User: A glutamate on a helix of this phage gp36-like protein from Sporomusaceae is ringed by antibody side chains. How does the starting design hold it?
Target: MIYCFIDDIRDELLKKLVTEDDLQEAGNEIDDLARSLNVNPAKIPNPAPNTVKKLAAALTLTITARNSSLMNASGDGEDAYEKKRQVWAKEVDRLSRMITPELLLGGNPPEKRRFPMTVEMKRA
Starting antibody Fv: VH: EVQLVESGGGLVQPGGSLRLSCAASGFTFSRYTMNWVRQAPGKGLEWVSYIKSRGGTTYYADSVKGRFTISRDNAKNSLYLQMNSLRAEDTAVYYCARNQMEYSGGPAFGHWGQGTLVTVSS VL: DIQLTQSPSSLSASVGDRVTITCQASQDIDDALNWYQQKPGKAPKLLIYDATTLQTGVPSRFSGSGSGTDFTFTISSLQPEDIATYYCQQGSDKEPLTFGGGTKVEIK

Predicted starting complex, target first:
């Protein structure tokens, strides 16, 4: 599924290069992540939760930068897209570590660490 | 303004071939999945084929698989449908349609051409 | 291969009436259902995508609901310019797409 739109994208250079294929590929990565956490992607809200939208945008920009990183005829300075890919790939890593089943289903991001609570989990 | 203009329709005999074109303007063509959708006279819409924005991935309806080939030339902002081994049931208006990027679950066709008529008759 | 069954195939209603059209998918498609309007001699026009989201510029009297297999398209107050045939459509980026059979809407 597609989890972010062009208007969600904050890199104005890469935004002009984003294709529908890039949005779909990013969505497929999120679907795979959800399945790895035993979450049915169809249960992810539309619009997607904010952290999921941010991850989708970072994935999209990583993919767009990768696909725009062409062999250069000019030589030096040629990997501006590769530099952007590296920046967005680090953001993907950061955001991916925040993803939990609760967050995928519209929950809040995990709280910062606090004293442990005794928790009695109810079956849902 | 987004514009899609189909051409290449006409009268052809069964077993013949025809090549349809769709000229795109007013948007960055290479960013979008493109489709052919047909409508037989007095009948409903039938999706025929699509080609993804970077050109490597194509899909076809079973009714045309093996006979029709979708292609695109992103440098010319053009979409094509090569139709071979034409049959009477291929008689239809053929529309060029562009996916929109605003969807979550299922591709939606936000822009359409006005269509070109293909008539397959002996 | 997903089949879409639209009902009814045609209907007549008066201006101001509430019109309801249904689309049933042969399997669960979540919210991956779109609605189109086609006037005679014209190309189709997208009205609703993702089952419920109104396309930009489409009047608010049009609405969609449903998920899974059962979907509904509603015109809350039929207007003369709404005479058309309406189609549901489903698909994904990995599979063939399909249209429903269409529903012709006429004014009494």
């Amino acid at each position: 599924m597609i989890y972010c739109f062009i208007d969600d994208i904050r890199d104005e250079l890469l935004k002009k290069l984003v294709t529908e294929d890039d949005l779909q590929e990013a969505g497929n990565e999120i679907d795979d992540l959800a399945r790895s956490l035993n979450v049915n992607p169809a249960k992810i809200p539309n619009p997607a939760p904010n952290t999921v939208k941010k991850l989708a945008a970072a994935l999209t920009l990583t993919i767009t930068a990768r696909n725009s990183s062409l062999m250069n005829a000019s030589g030096d300075g040629e990997d501006a897209y590769e530099k952007k890919r590296q920046v967005w790939a680090k953001e993907v890593d950061r955001l991916s570590r925040m993803i939990t089943p609760e967050l995928l289903l519209g929950g809040n991001p995990p709280e910062k660490r606090r004293f442990p609570m005794t928790v009695e989990m109810k079956r849902a | 303004e987004v514009q899609l203009v189909e051409s290449g329709g006409g009268l052809v005999q069964p077993g013949g071939s025809l090549r349809l074109s769709c000229a795109a303007s007013g948007f960055t063509f290479s960013r979008y999945t493109m489709n052919w959708v047909r409508q037989a006279p007095g009948k409903g819409l039938e999706w025929v084929s699509y080609i993804k924005s970077r050109g490597g991935t194509t899909y076809y309806a079973d009714s045309v698989k093996g006979r029709f080939t979708i292609s695109r030339d992103n440098a010319k902002n053009s979409l094509y449908l090569q139709m071979n081994s034409l049959r009477a049931e291929d008689t239809a208006v053929y529309y060029c349609a562009r996916n929109q990027m605003e969807y979550s679950g299922g591709p939606a066709f936000g822009h359409w051409g006005q269509g070109t008529l293909v008539t397959v008759s002996s | 291969d997903i089949q879409l069954t639209q009902s009814p195939s045609s209907l007549s209603a008066s201006v101001g009436d509430r019109v309801t059209i249904t689309c049933q998918a042969s399997q669960d498609i979540d919210d991956a259902l779109n609605w189109y309007q086609q006037k005679p001699g014209k190309a189709p026009k997208l009205l609703i995508y993702d089952a419920t989201t109104l396309q930009t510029g489409v009047p608010s009297r049009f609405s969609g609901s449903g998920s899974g297999t059962d979907f509904t398209f509603t015109i809350s107050s039929l207007q003369p310019e709404d005479i058309a045939t309406y189609y549901c459509q489903q698909g994904s980026d990995k599979e063939p797409l399909t249209f429903g059979g269409g529903t012709k809407v006429e004014i009494k």

Expert: That is Glu20, hydrogen-bonded by heavy Thr33, Asn99 and Tyr103, with heavy Met101 packed alongside. Numbering is sequential along each chain, and antibody residues are marked heavy or light. Every structure and outcome here is computed, with nothing measured in a lab.

User: The first trial changes heavy serine 104 to glycine. The serine hydrogen-bonds to the backbone of target Ile2 through both its side chain and its backbone.

Expert: This is predicted to be very harmful, and no reliable pose emerges. Glycine removes the hydroxyl and adds flexibility, which may unsettle CDR-H3 at the target's N-terminus.

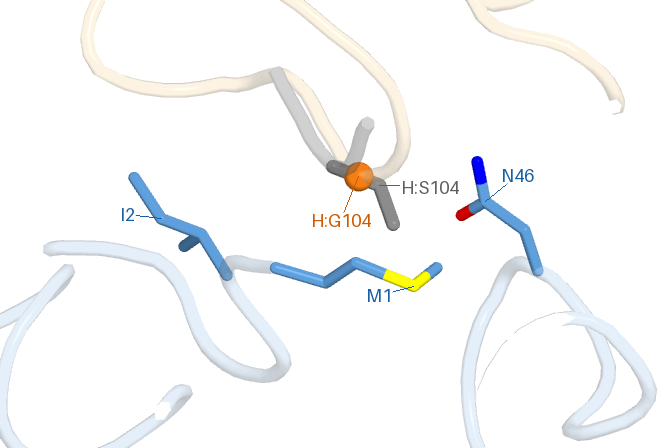
Heavy serine 104 to glycine near Met1, Ile2 and Asn46, with the old side chain gray, the new orange and target residues blue. Dashes in these pictures mark polar contacts in a single prediction; some don't hold up in repeat predictions, and the text doesn't count them.

User: What about heavy serine 30 to glycine? That CDR-H1 serine only grazes target Thr19.

Expert: The mutation is predicted to be harmless, with no gain, so the start remains the incumbent, the best design so far. Glycine grazes Thr19 too, suggesting the hydroxyl does little.

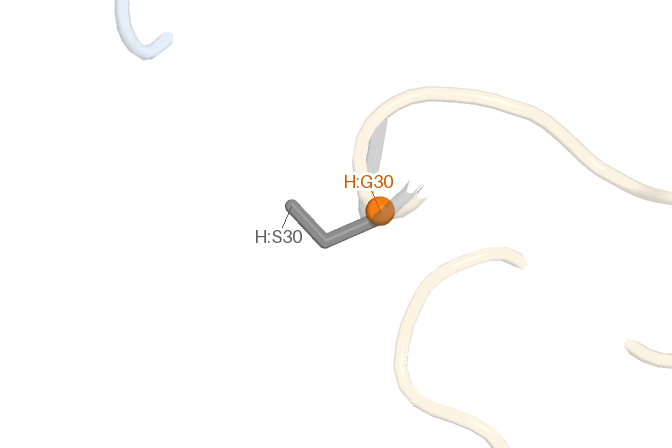
Heavy serine 30 to glycine, with no target residue close enough to draw.

User: Next come heavy glycine 105 to arginine and light aspartate 30 to asparagine. The glycine brushes target Met1, and the aspartate rests against Ala42.

Expert: The pair is predicted to be helpful and joins the incumbent. Heavy Arg105 packs against Met1 and hydrogen-bonds to the Ile44 backbone, while light Asn30 bonds to the Ala42 backbone. Both new side chains are donors, which plausibly suits exposed carbonyls, but their contributions cannot be separated.

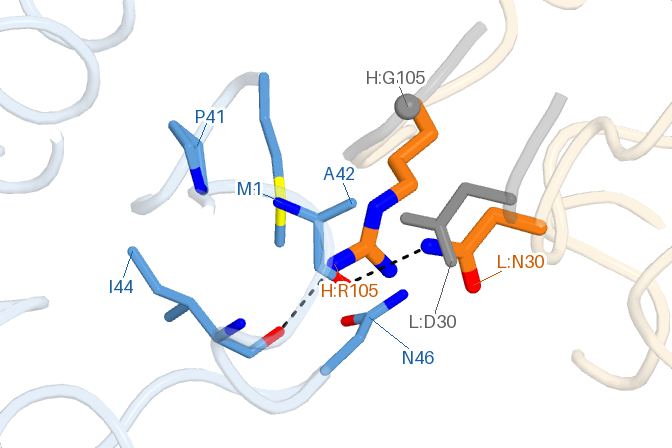
Heavy glycine 105 to arginine and light aspartate 30 to asparagine, near target Met1, Ala42 and Ile44.

User: And heavy phenylalanine 29 to leucine, where the ring makes no lasting target contact?

Expert: It is predicted to be helpful and is carried forward. Leucine makes no lasting contact either, but heavy Arg31 gains a bond to the target's Lys16 backbone and stops packing on Val18. Heavy Ser53 rearranges its bonding to Asp21, and light Lys94 loses target Asn28. A subtle reshaping of CDR-H1 may be responsible.

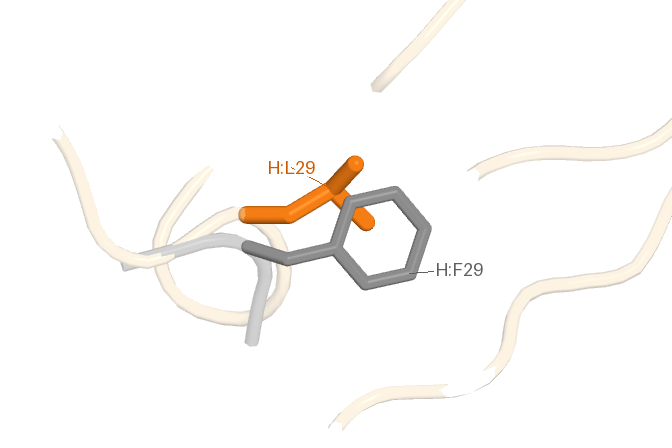
Heavy phenylalanine 29 to leucine, with no target residue in drawing range.

User: Take heavy glycine 55 to serine with heavy glutamine 100 to threonine. The glycine's backbone bonds to target Asp21, and the glutamine skims Glu20.

Expert: Together they are predicted to be helpful, giving a new incumbent. Heavy Ser55 adds a side-chain bond to Asp21, heavy Thr100 still skims Glu20, and heavy Ser104 gains a bond to the Ile2 backbone. A hydroxyl suits a carboxylate, but either mutation could explain the gain.

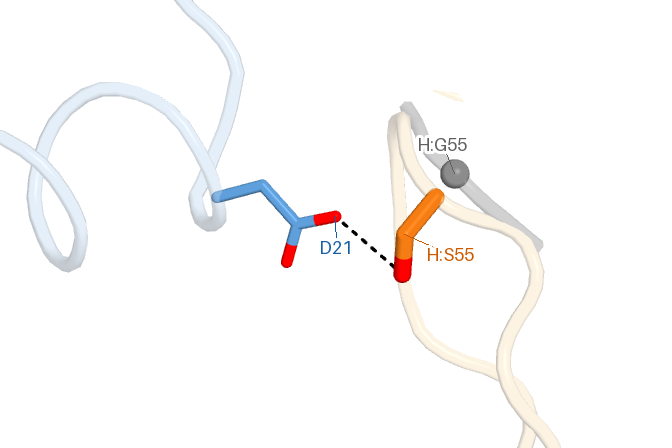
Heavy glycine 55 to serine beside target Asp21.

User: Light aspartate 50, in CDR-L2, hydrogen-bonds to target Asn46. What if it becomes alanine?

Expert: That is predicted to be harmful, so aspartate stays. Alanine hardly reaches Asn46. Heavy Lys52 also loses its salt bridge to Asp21, heavy Ser104 loses a bond to Ile2, and heavy Glu102 sits near the like-charged target Asp7. The aspartate may help position the wider interface.

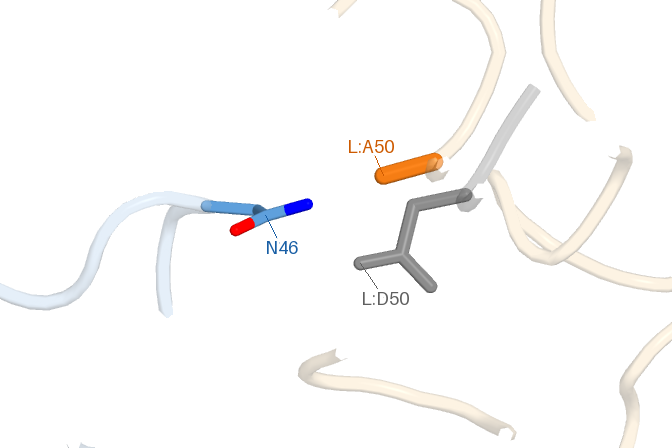
Light aspartate 50 to alanine beside target Asn46.

User: Now heavy serine 55 to alanine, with light aspartate 31 to leucine. They bond to target Asp21 and Asn46 respectively.

Expert: The combination is predicted to be harmless, though it does not displace the incumbent. Heavy Ala55 keeps only the backbone bond, and light Leu31 has no stable contact. Heavy Ser104 and Arg105 lose bonds to Asn46 and Ala42. These lost bonds appear dispensable.

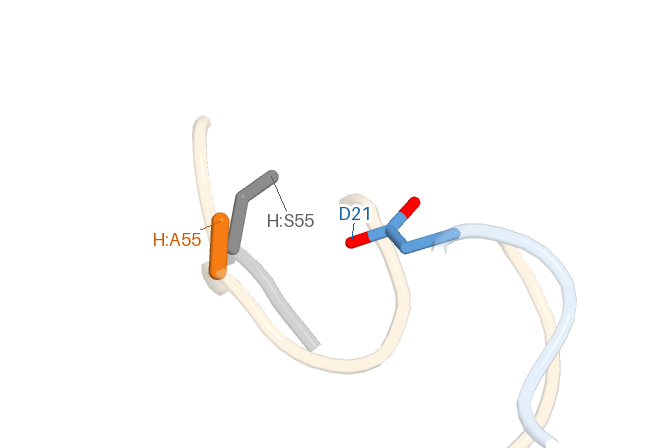
Heavy serine 55 to alanine beside target Asp21.

User: How does heavy serine 30 to threonine fare, given the serine's light touch on target Thr19?

Expert: Threonine is predicted to be harmless and is not adopted. It touches Thr19 just as lightly, so this position probably lies too far out for small changes to matter.

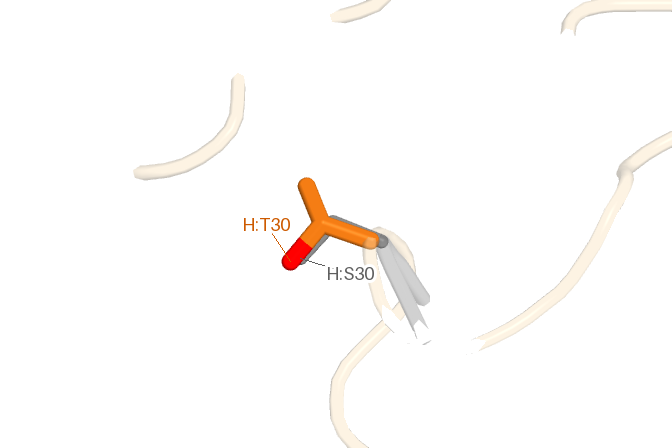
Heavy serine 30 to threonine, with no target residue near enough to show.

User: Consider heavy serine 53 to histidine and light asparagine 30 to leucine. The serine bonds to target Asp21's side chain and backbone, the asparagine to Ala42's backbone.

Expert: This trial is predicted to be very harmful, and the incumbent stands. Heavy His53 packs against Thr19 and Asp21, bonding only through its own backbone, while heavy Ser55 loses its bonds to Asp21. Light Leu30 merely rests on Ala42. The ring may crowd CDR-H2, though the lost light-chain bond could also count.

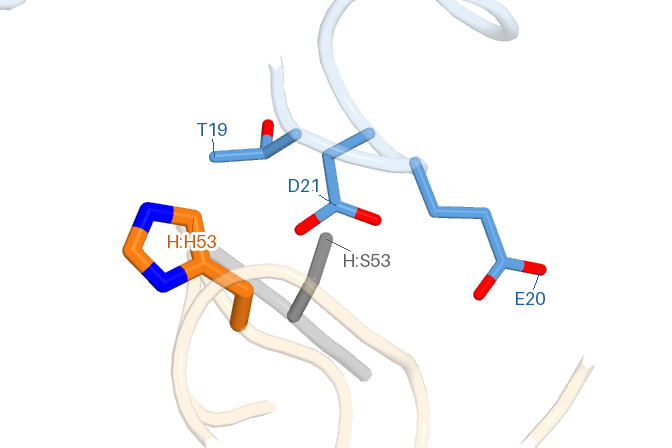
Heavy serine 53 to histidine near target Thr19, Glu20 and Asp21.

User: What of heavy arginine 31 to aspartate with heavy tyrosine 103 to methionine? The arginine bonds to the target backbone at Lys15, Lys16, Val18 and Glu20. The tyrosine packs on Ile2 and bonds to Glu20.

Expert: These are predicted to be severely harmful, leaving no dependable pose, and are dropped. Aspartate's side chain cannot donate to carbonyls, and methionine lacks tyrosine's hydroxyl. Either loss might suffice.

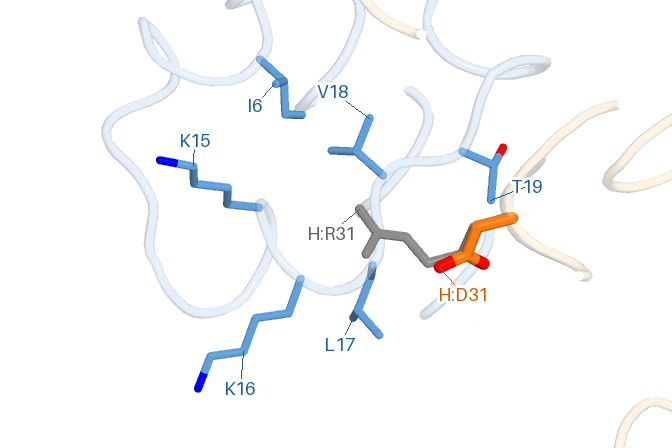
Heavy arginine 31 to aspartate near target Lys15, Lys16, Val18 and Thr19.

User: Then heavy tyrosine 32 to leucine and heavy arginine 105 to proline? The tyrosine grazes target Glu20, while the arginine packs on Met1 and bonds to the Ala42 and Ile44 backbones.

Expert: No credible pose forms, and the pair is predicted to be very harmful, so neither is kept. Proline cannot donate hydrogen bonds and may distort CDR-H3. The tyrosine could also be supporting the antibody's own loops.

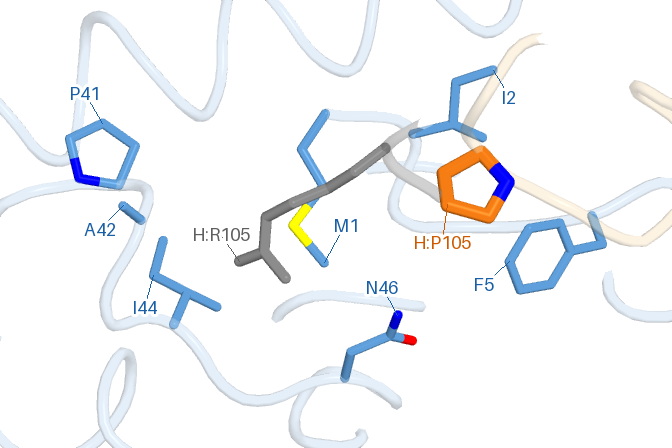
Heavy arginine 105 to proline, laid onto the earlier design's pose near target Met1, Ala42 and Ile44.

User: Suppose heavy serine 53 goes to phenylalanine and heavy tyrosine 103 to leucine, at their bonds to target Asp21 and Glu20.

Expert: The incumbent holds, as this is predicted to be strongly harmful, with no trustworthy pose. Both carboxylates lose a hydroxyl partner, a likely cost, and phenylalanine may be too bulky.

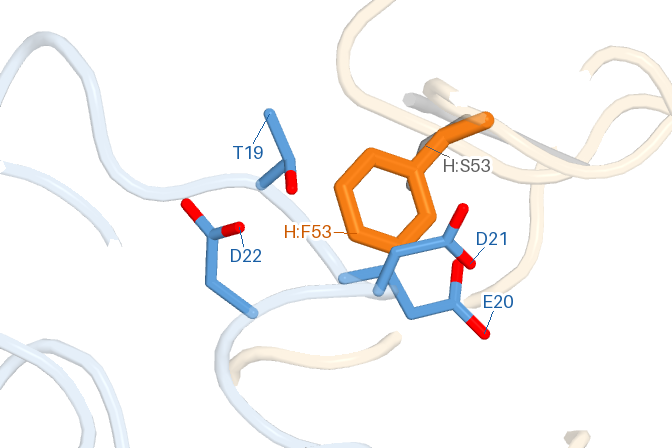
Heavy serine 53 to phenylalanine, laid onto the earlier design's pose near target Thr19, Glu20, Asp21 and Asp22.

User: And at those same contacts, heavy serine 53 to glycine with heavy tyrosine 103 to histidine?

Expert: This too is predicted to be very harmful and is discarded. Heavy Gly53 scarcely meets Asp21, and heavy His103 leaves Glu20, only brushing Phe5. Heavy Arg105 picks up Tyr3, Pro45 and Asn46, but heavy Lys52's salt bridge and heavy Ser104's bonds to Ile2 disappear. Bulk at heavy 53 cannot explain this one; missing hydroxyls plausibly can.

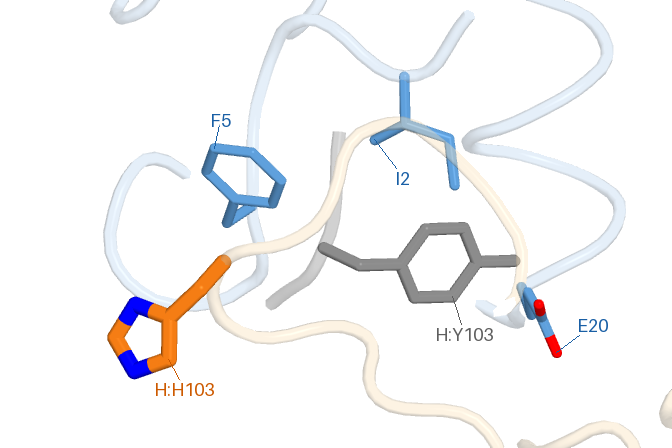
Heavy tyrosine 103 to histidine near target Ile2, Phe5 and Glu20.

User: What about heavy tyrosine 32 to arginine, at the edge of target Glu20, with heavy arginine 105 to valine, which spans Met1, Ala42 and Ile44?

Expert: They are predicted to be highly harmful and are left out. Heavy Arg32 only grazes Glu20, forming no salt bridge. Heavy Val105 keeps Met1 but loses the backbone bonds, while heavy Lys52 leaves Asp21 and light Asn30 loses its Ala42 bond. Losing arginine's reach may matter, but both substitutions at heavy 105 come with a change at heavy 32, so the blame is unresolved.

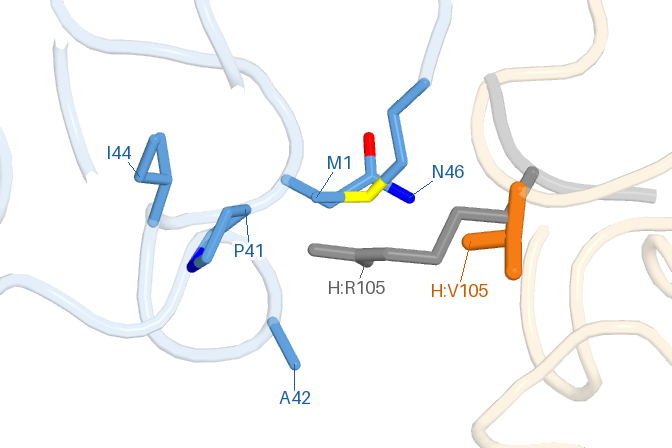
Heavy arginine 105 to valine near target Met1, Ala42 and Ile44.

User: How about heavy serine 55 to methionine, where both hydroxyl and backbone bond to target Asp21?

Expert: Methionine is predicted to be harmless, without improving on the incumbent. The backbone bond survives, and heavy Arg54 gains a salt bridge to Glu25 while nearing the like-charged target Arg66. As with alanine, the hydroxyl seems optional.

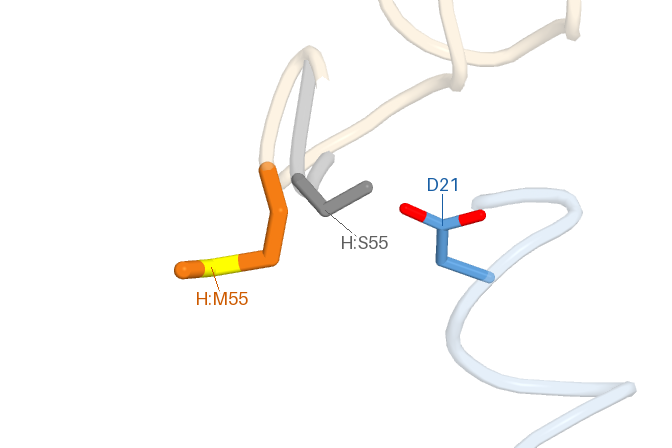
Heavy serine 55 to methionine beside target Asp21.

User: Which design comes out best, and what does this target want?

Expert: The best carries heavy Leu29, Ser55, Thr100 and Arg105 with light Asn30. It is predicted to be far better than the start, with a confidently modelled interface.
Final design: VH: EVQLVESGGGLVQPGGSLRLSCAASGFTLSRYTMNWVRQAPGKGLEWVSYIKSRSGTTYYADSVKGRFTISRDNAKNSLYLQMNSLRAEDTAVYYCARNTMEYSRGPAFGHWGQGTLVTVSS VL: DIQLTQSPSSLSASVGDRVTITCQASQDINDALNWYQQKPGKAPKLLIYDATTLQTGVPSRFSGSGSGTDFTFTISSLQPEDIATYYCQQGSDKEPLTFGGGTKVEIK

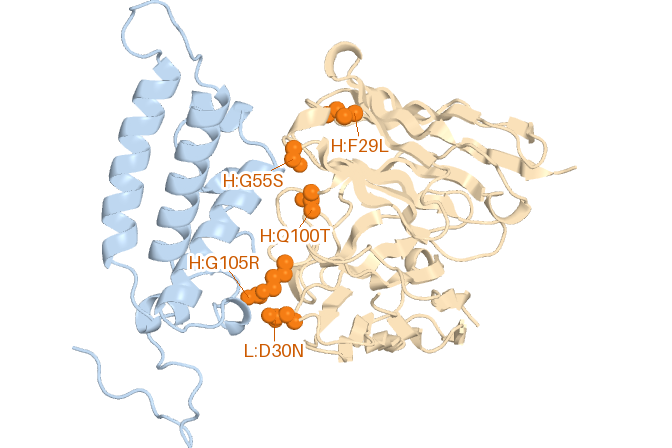
The final complex, target pale blue and antibody pale orange, with side chains that differ from the start as orange spheres.

The predictions favor hydrogen-bond donors around the target's acidic stretch: heavy Thr33, Asn99 and Tyr103 at Glu20, and heavy Ser53 at Asp21, with heavy Lys52 and Arg54 forming salt bridges to Asp21 and Asp22. Heavy Met101 supplies nonpolar packing against Ile6 and Leu23. They also favor donors for exposed target backbone, namely heavy Arg31, Ser104 and Arg105 and light Asn30, plus light Asp50 for Asn46.

Heavy 30 and 55 and light 31 tolerate the changes tried, and leucine is preferred to phenylalanine at heavy 29. The predictions argue against glycine at heavy 104 and alanine at light 50. They also discourage replacing heavy Arg31, Tyr32, Ser53, Tyr103 or Arg105, though that evidence comes from paired mutations.